# Tuning a minibinder against adenylylsulfate kinase

The target is adenylylsulfate kinase from Bacilli.

Target sequence: MAKILGGSVLKTKVIVISGVTASGKTTLINALSDTVENAYVLSFDDYSIDALPSAPSHAFLLKNFNVAVNLFDITQLMKDFFSVNAQGKFNYIFIDFPFGYLHDDLKPFIDIVIYLKTPLDVCFARQVIRDYSYSQGESIIKWAHNYLNNVRPLFIEHEKNVSASSDYLLDGTHSVDEQIQKLKKLKVI

Starting binder: MKMTKEELIKRIREEKERLKELGYGKKEFRRFLVKVTDEIADANDPTSEEAADLFTIIQVYFRM

Predicted complex (target, then binder):
Amino acid sequence: MAKILGGSVLKTKVIVISGVTASGKTTLINALSDTVENAYVLSFDDYSIDALPSAPSHAFLLKNFNVAVNLFDITQLMKDFFSVNAQGKFNYIFIDFPFGYLHDDLKPFIDIVIYLKTPLDVCFARQVIRDYSYSQGESIIKWAHNYLNNVRPLFIEHEKNVSASSDYLLDGTHSVDEQIQKLKKLKVI
Amino acid sequence: MKMTKEELIKRIREEKERLKELGYGKKEFRRFLVKVTDEIADANDPTSEEAADLFTIIQVYFRM
């Protein structure tokens, strides 16, 4: 039910975009914001420093991803969400949020979760290009070892748990225009 | 020598503040994260649970 029904207050559609590192979420969110009217964007990354003390262990994320995800403190993200949503002047709030529906604090306010599914080898290659273009080859090899040992297992658990509860999947290897056309066809936007 | 979670958090906060004061943005912060990831891999046992926790902080909070 809409929060405020007086006058011209809009009922805002809350759309979460989830995916792993280098899946293409930022590019998609920017294009969505440019495509629709009256959108506001929130990003989990802007609140990360506040969440650090409560971070779950790597082992706990692998063992029980859904429970572990709820240890991330998103209090400041929720404060800003409530402030923006209460204004009633946006058609859309797009949230760059890695955990889809899995975080209990945000879940009740989400209308749609979109999972941007990108093959993990593509994500690896994109991370190398983005972050290691001016690095020595030794650093890239260390990154590859870290990816295989730690990052990839976490991304497998992320994809398994987050995409399973998502409303729609997008192919992160498709162009942003193709992704937007699919969302229009689905009546998401 | 071995980097702890508390030391990583402190370094990230200090570097974000330093870059902000210098007027630098996400590109410089990302370079810092690459450097710190290398330091963790060199200073810690990179197969240990402790190192995995540190890599997870970087991946989930700042590169996800």

Every structure and binding outcome here comes from computation rather than experiment.

## 1. Pro46 to Tyr

Applied to the starting binder, Pro46 to Tyr is predicted to be highly detrimental to binding. The proline sits in a loop and only grazes target Asn150, yet with tyrosine the binder cannot be placed reliably. So light a contact does not explain the loss; proline's rigid ring may help shape the loop between helices 2 and 3.

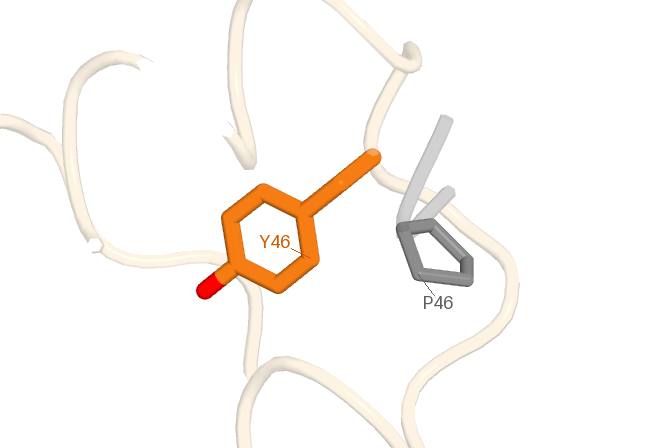
Pro46 to Tyr, overlaid on the earlier pose, with the old side chain gray, the new one orange and no target residue (otherwise blue) near enough to draw. These views use one predicted model apiece and draw its polar contacts as dashes; the discussion ignores those that don't recur across predictions.

## 2. Arg63 to Asn

Following Arg63 to Asn, the modelled complex is about equally stable. In the binder's tail, arginine rests against target Thr21, whereas asparagine hydrogen-bonds to target Lys25 and Asp96. The exchange seems to be an even one, and the starting design stays.

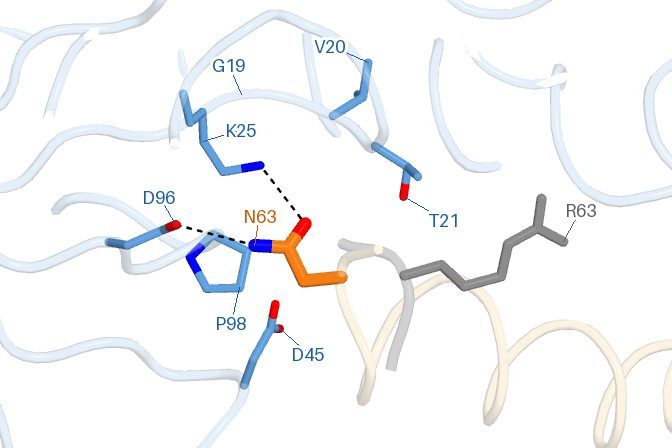
Arg63 to Asn, with target residues including Thr21, Lys25 and Asp96.

## 3. Ile9 to Val

The predicted verdict on Ile9 to Val is an equivalent binder, so the change is not kept. Both side chains reach from helix 1 to target Leu52, suggesting that the smaller hydrophobic group is enough for this contact.

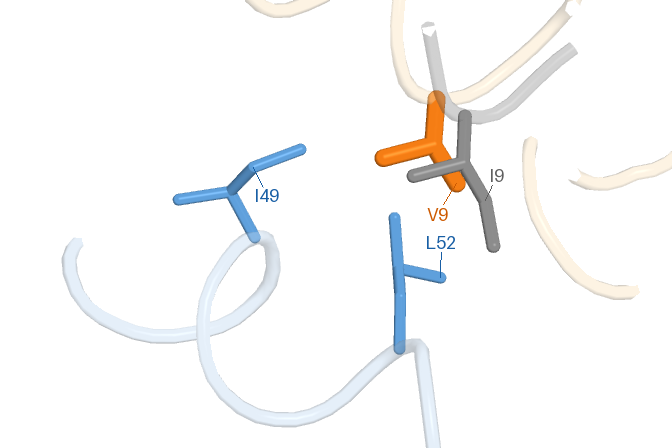
Ile9 to Val beside target Ile49 and Leu52.

## 4. Ala52 to Leu

With Ala52 to Leu, computed binding comes out weaker than for the best design so far. This helix 3 position keeps its contact with target His58 and adds Asn150, but binder Val60 loses target Phe72 and Phe99. The extra bulk may nudge the helix, at the expense of hydrophobic packing farther along.

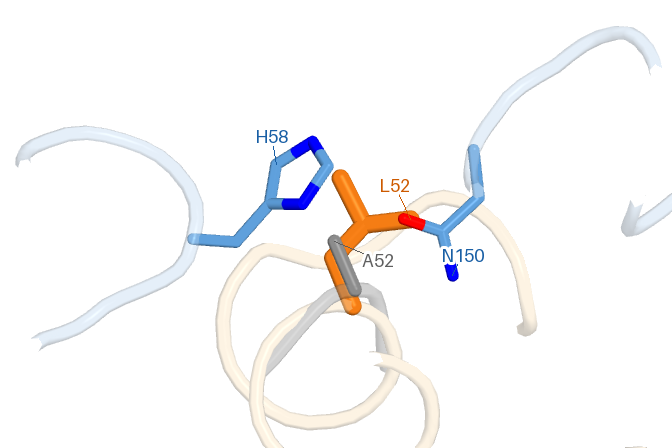
Ala52 to Leu beside target His58 and Asn150.

## 5. Met64 to Phe

Met64 to Phe appears to have essentially no effect on predicted binding. The binder's terminal methionine only brushes target Thr21, Lys25 and Asp45. Phenylalanine settles against target Pro98, Phe99, Phe155 and His158, and its backbone hydrogen-bonds to Lys25. The contacts do not explain why this brings no gain, and methionine stays.

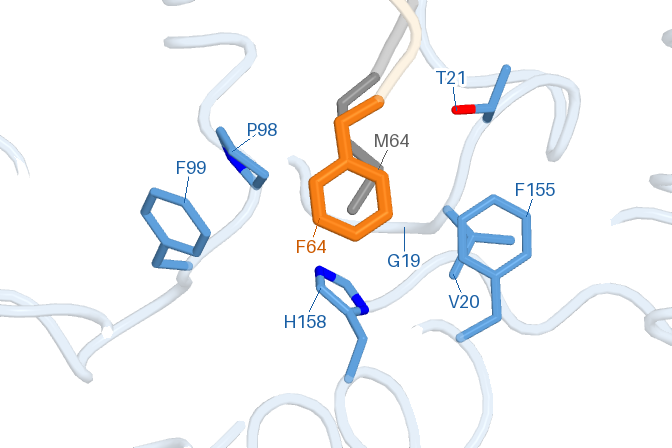
Met64 to Phe, with target residues including Pro98, Phe99, Phe155 and His158.

## 6. Asp53 to Thr

Between the best design so far and the Asp53 to Thr variant, the better predicted binder is the former, by a wide margin. On helix 3, aspartate touches target Ser57 and hydrogen-bonds to the backbone of His58. With threonine, no dependable binding arrangement emerges. A carboxylate is a good acceptor for a backbone NH, and a short, branched alcohol may be a poor substitute.

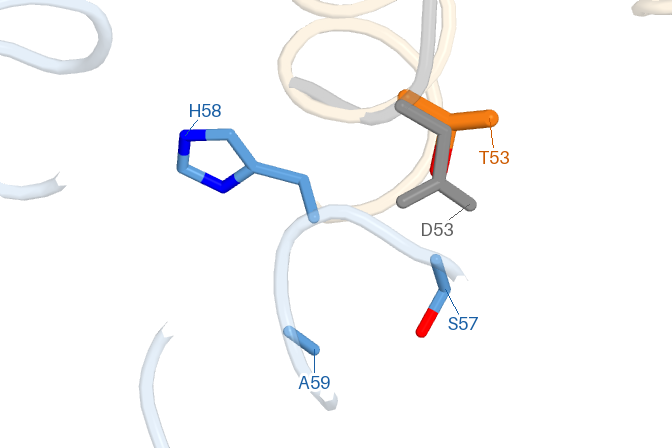
Asp53 to Thr beside target Ser57, His58 and Ala59.

## 7. Met64 to Tyr

In this binder, Met64 to Tyr is predicted to be detrimental to binding. Where methionine makes only glancing contacts, tyrosine lies against target Asp45. Elsewhere, binder Gln59 loses target Trp143, Val60 loses target Phe99, and Tyr61 loses its hydrogen bond to target Ser48. Since phenylalanine is tolerated, the added hydroxyl may be steering the tail away from the target's aromatic patch.

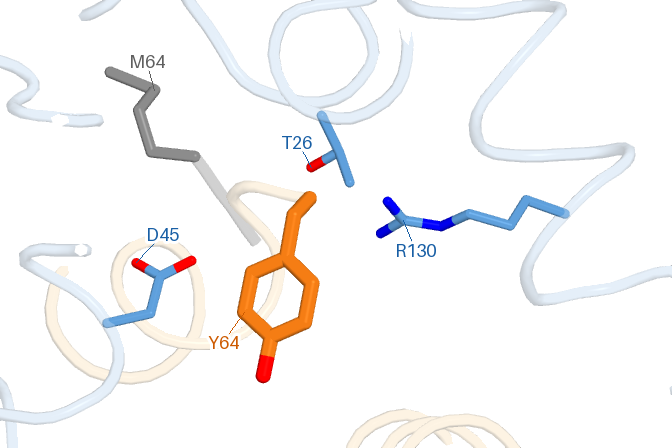
Met64 to Tyr near target Thr26, Asp45 and Arg130, with the old binder overlaid on the new pose.

## 8. Thr37 to Met

After Thr37 to Met, the complex is expected to be about as stable as before. Threonine, on helix 2, skims target Tyr132, Trp143 and Asn146, while methionine sits firmly against Trp143. Binder Val60 loses target Phe99, however, which may offset the gain. Threonine stays.

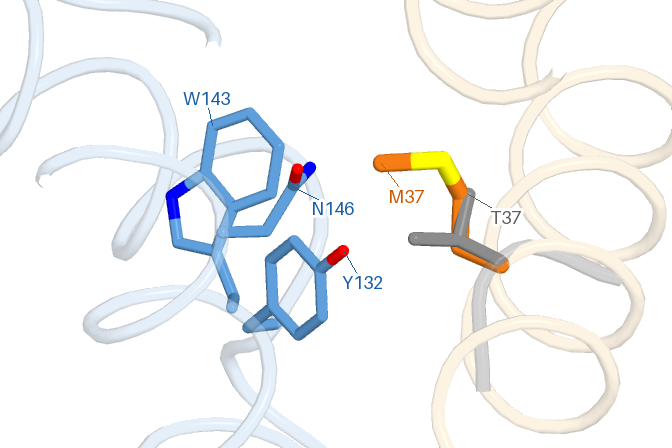
Thr37 to Met beside target Tyr132, Trp143 and Asn146.

## 9. Asp38 to Ser

For Asp38 to Ser, the computed verdict is a severely impaired binder. Aspartate hydrogen-bonds from helix 2 to target Ser139, which the shorter serine hardly reaches. Binder Val60 also loses target Phe72 and Phe99, so this polar link may help seat the whole binder.

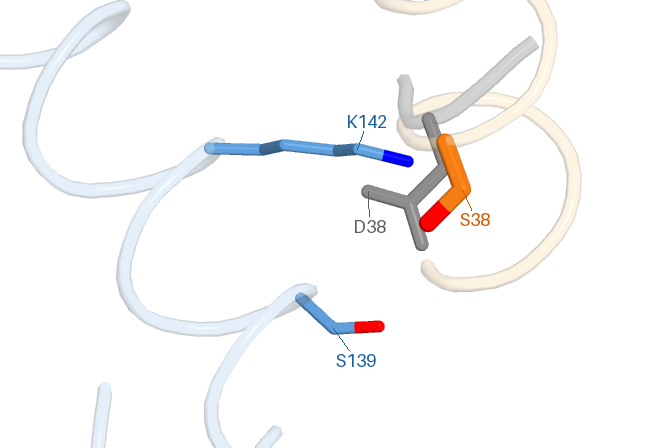
Asp38 to Ser beside target Ser139 and Lys142.

## 10. Tyr61 to Arg

With Tyr61 to Arg, predicted binding is far weaker than for the best design so far. The helix 3 tyrosine nestles among target Ser48, Ala51, Leu52, Ala55 and Phe72. Arginine instead forms a salt bridge with target Asp50, the binder shifts, and binder Ile9 and Arg13 lose target Leu52 and Ile49, respectively. A charged group probably suits this largely nonpolar site poorly.

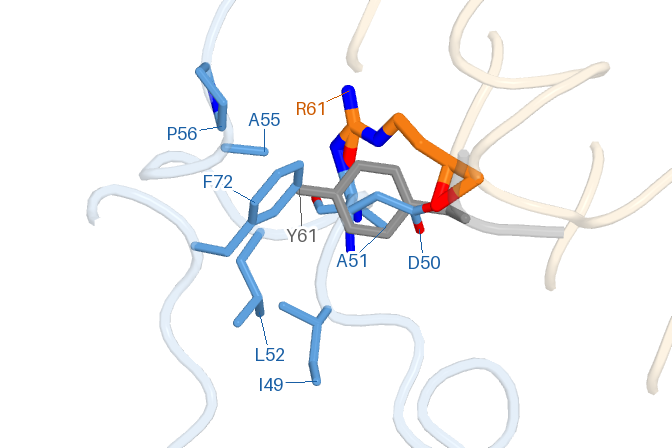
Tyr61 to Arg, with target residues including Asp50, Leu52 and Phe72.

## 11. Phe62 to Tyr

Phe62 to Tyr appears to improve modelled binding, and this variant becomes the best design so far. At the end of helix 3, phenylalanine touches target Leu52, while tyrosine also reaches Ser48 and Ile49. Binder Gln59 moves from target Trp143 to Phe155, but it does so in the neutral Ile9 to Val variant too. The broader contact made by tyrosine is the likelier explanation.

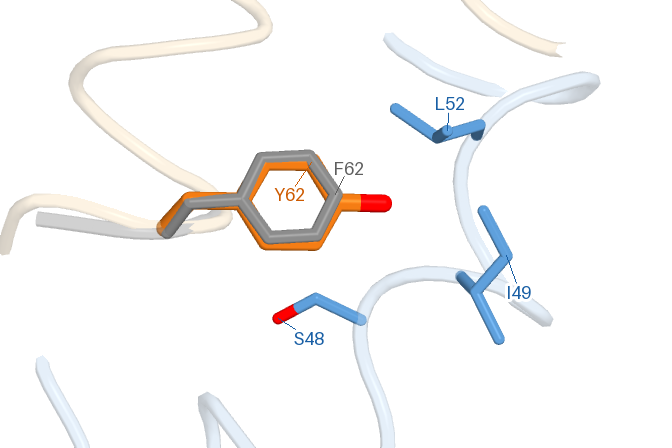
Phe62 to Tyr beside target Ser48, Ile49 and Leu52.

## 12. Arg30 to Ala

Of the Arg30 to Ala variant and the best design so far, which now carries Tyr62, the latter is predicted to bind better. Arginine, on helix 2, lies against target Arg130 and forms a salt bridge with Asp131. Alanine makes no lasting contact, and binder Lys5 also loses target Pro53. Arginine's interactions apparently outweigh any repulsion from the neighboring positive charge.

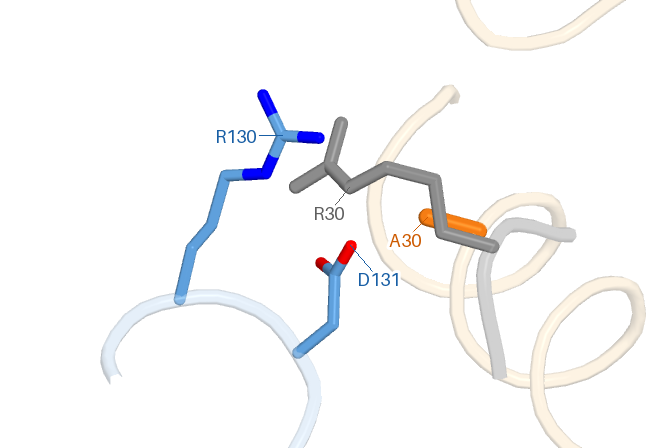
Arg30 to Ala beside target Arg130 and Asp131.

## 13. Tyr61 to Leu

Applied to the best design so far, Tyr61 to Leu is predicted to benefit binding, and it is carried forward. Leucine gives up tyrosine's hydrogen bonds and its contacts with target Phe44, Ala51, Ala55 and Phe72, fitting against Ser48, Ile49 and Leu52. Binder Ile12 now reaches target Leu52, and binder Arg63 gains a salt bridge with target Asp45. Together with the arginine result at position 61, this suggests that a compact hydrophobic fit matters more here than hydrogen bonding.

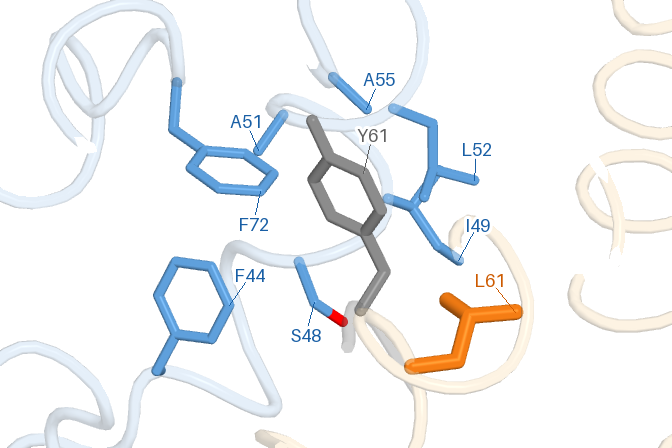
Tyr61 to Leu, with target residues including Ser48, Ile49, Leu52 and Phe72.

## 14. Arg63 to Asn

Following Arg63 to Asn, now alongside Leu61 and Tyr62, the modelled complex is more stable, and the change is kept. Here arginine forms salt bridges with target Asp45 and Asp96 but sits close to the positive Lys25. Asparagine's neutral amide can both donate and accept hydrogen bonds, and it engages each of these residues. Binder Met64 also gains contacts with target Thr21 and Pro98.

The same change is neutral in variant 2, where arginine starts out against target Thr21. The neighboring changes may have repositioned the tail so that removing the charge now pays off.

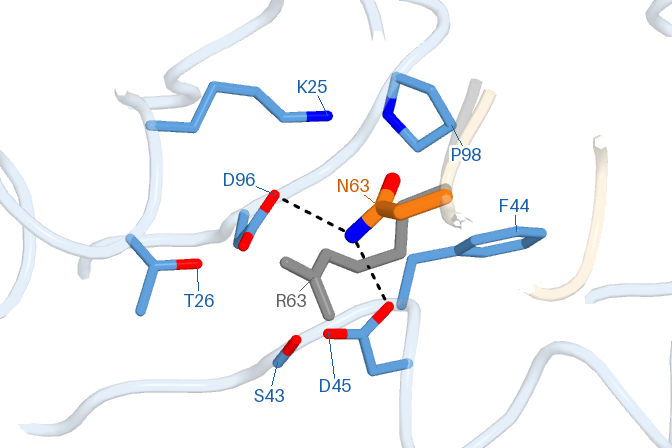
Arg63 to Asn, with target residues including Lys25, Phe44, Asp45 and Asp96.

## 15. Asp53 to Asn

The predicted verdict on Asp53 to Asn is a greatly impaired binder. Aspartate still touches target Ser57 and bonds to the His58 backbone, whereas the variant finds no trustworthy placement. Asparagine is nearly the same size yet, like threonine, uncharged, which points to the carboxylate as the important feature.

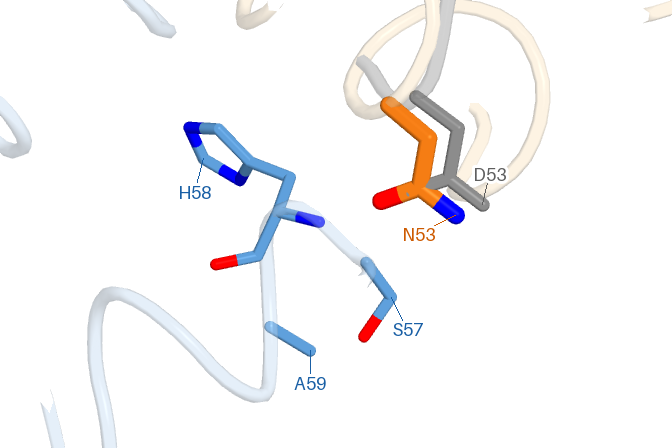
Asp53 to Asn, overlaid on the earlier pose, beside target Ser57, His58 and Ala59.

## The final design

The best design overall combines Tyr61 to Leu, Phe62 to Tyr and Arg63 to Asn, and is predicted to bind far better than the starting design.

Final binder: MKMTKEELIKRIREEKERLKELGYGKKEFRRFLVKVTDEIADANDPTSEEAADLFTIIQVLYNM

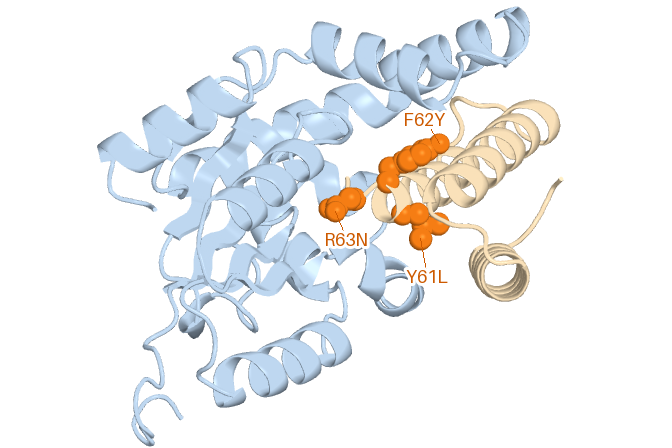
The final complex, with the target pale blue, the binder pale orange and the changed side chains as orange spheres.

## What this target wants from a binder

The predictions favor hydrophobic contact around target Ile49 and Leu52, supplied by binder Ile9, Ile12, Ile57, Val60 and Leu61. At binder position 61, leucine does better than tyrosine, and arginine does far worse. Tyrosine is preferred to phenylalanine at 62, although in the final complex it lies against target Thr21, so its role seems to depend on its neighbors. With these in place, a neutral amide at 63 suits the mixed charges of target Lys25, Asp45 and Asp96.

They also favor keeping the binder's polar anchors: Asp53 at the target's His58 backbone, Asp38 at its Ser139, and Arg30 at its Asp131. Pro46 is worth keeping despite its light contact.

The changes to avoid, by these predictions, are removing those anchors' charged groups, adding leucine's bulk at binder position 52, and placing arginine at 61 or tyrosine at 64. Extra contact alone, as with binder Met37 or Phe64, need not improve predicted binding.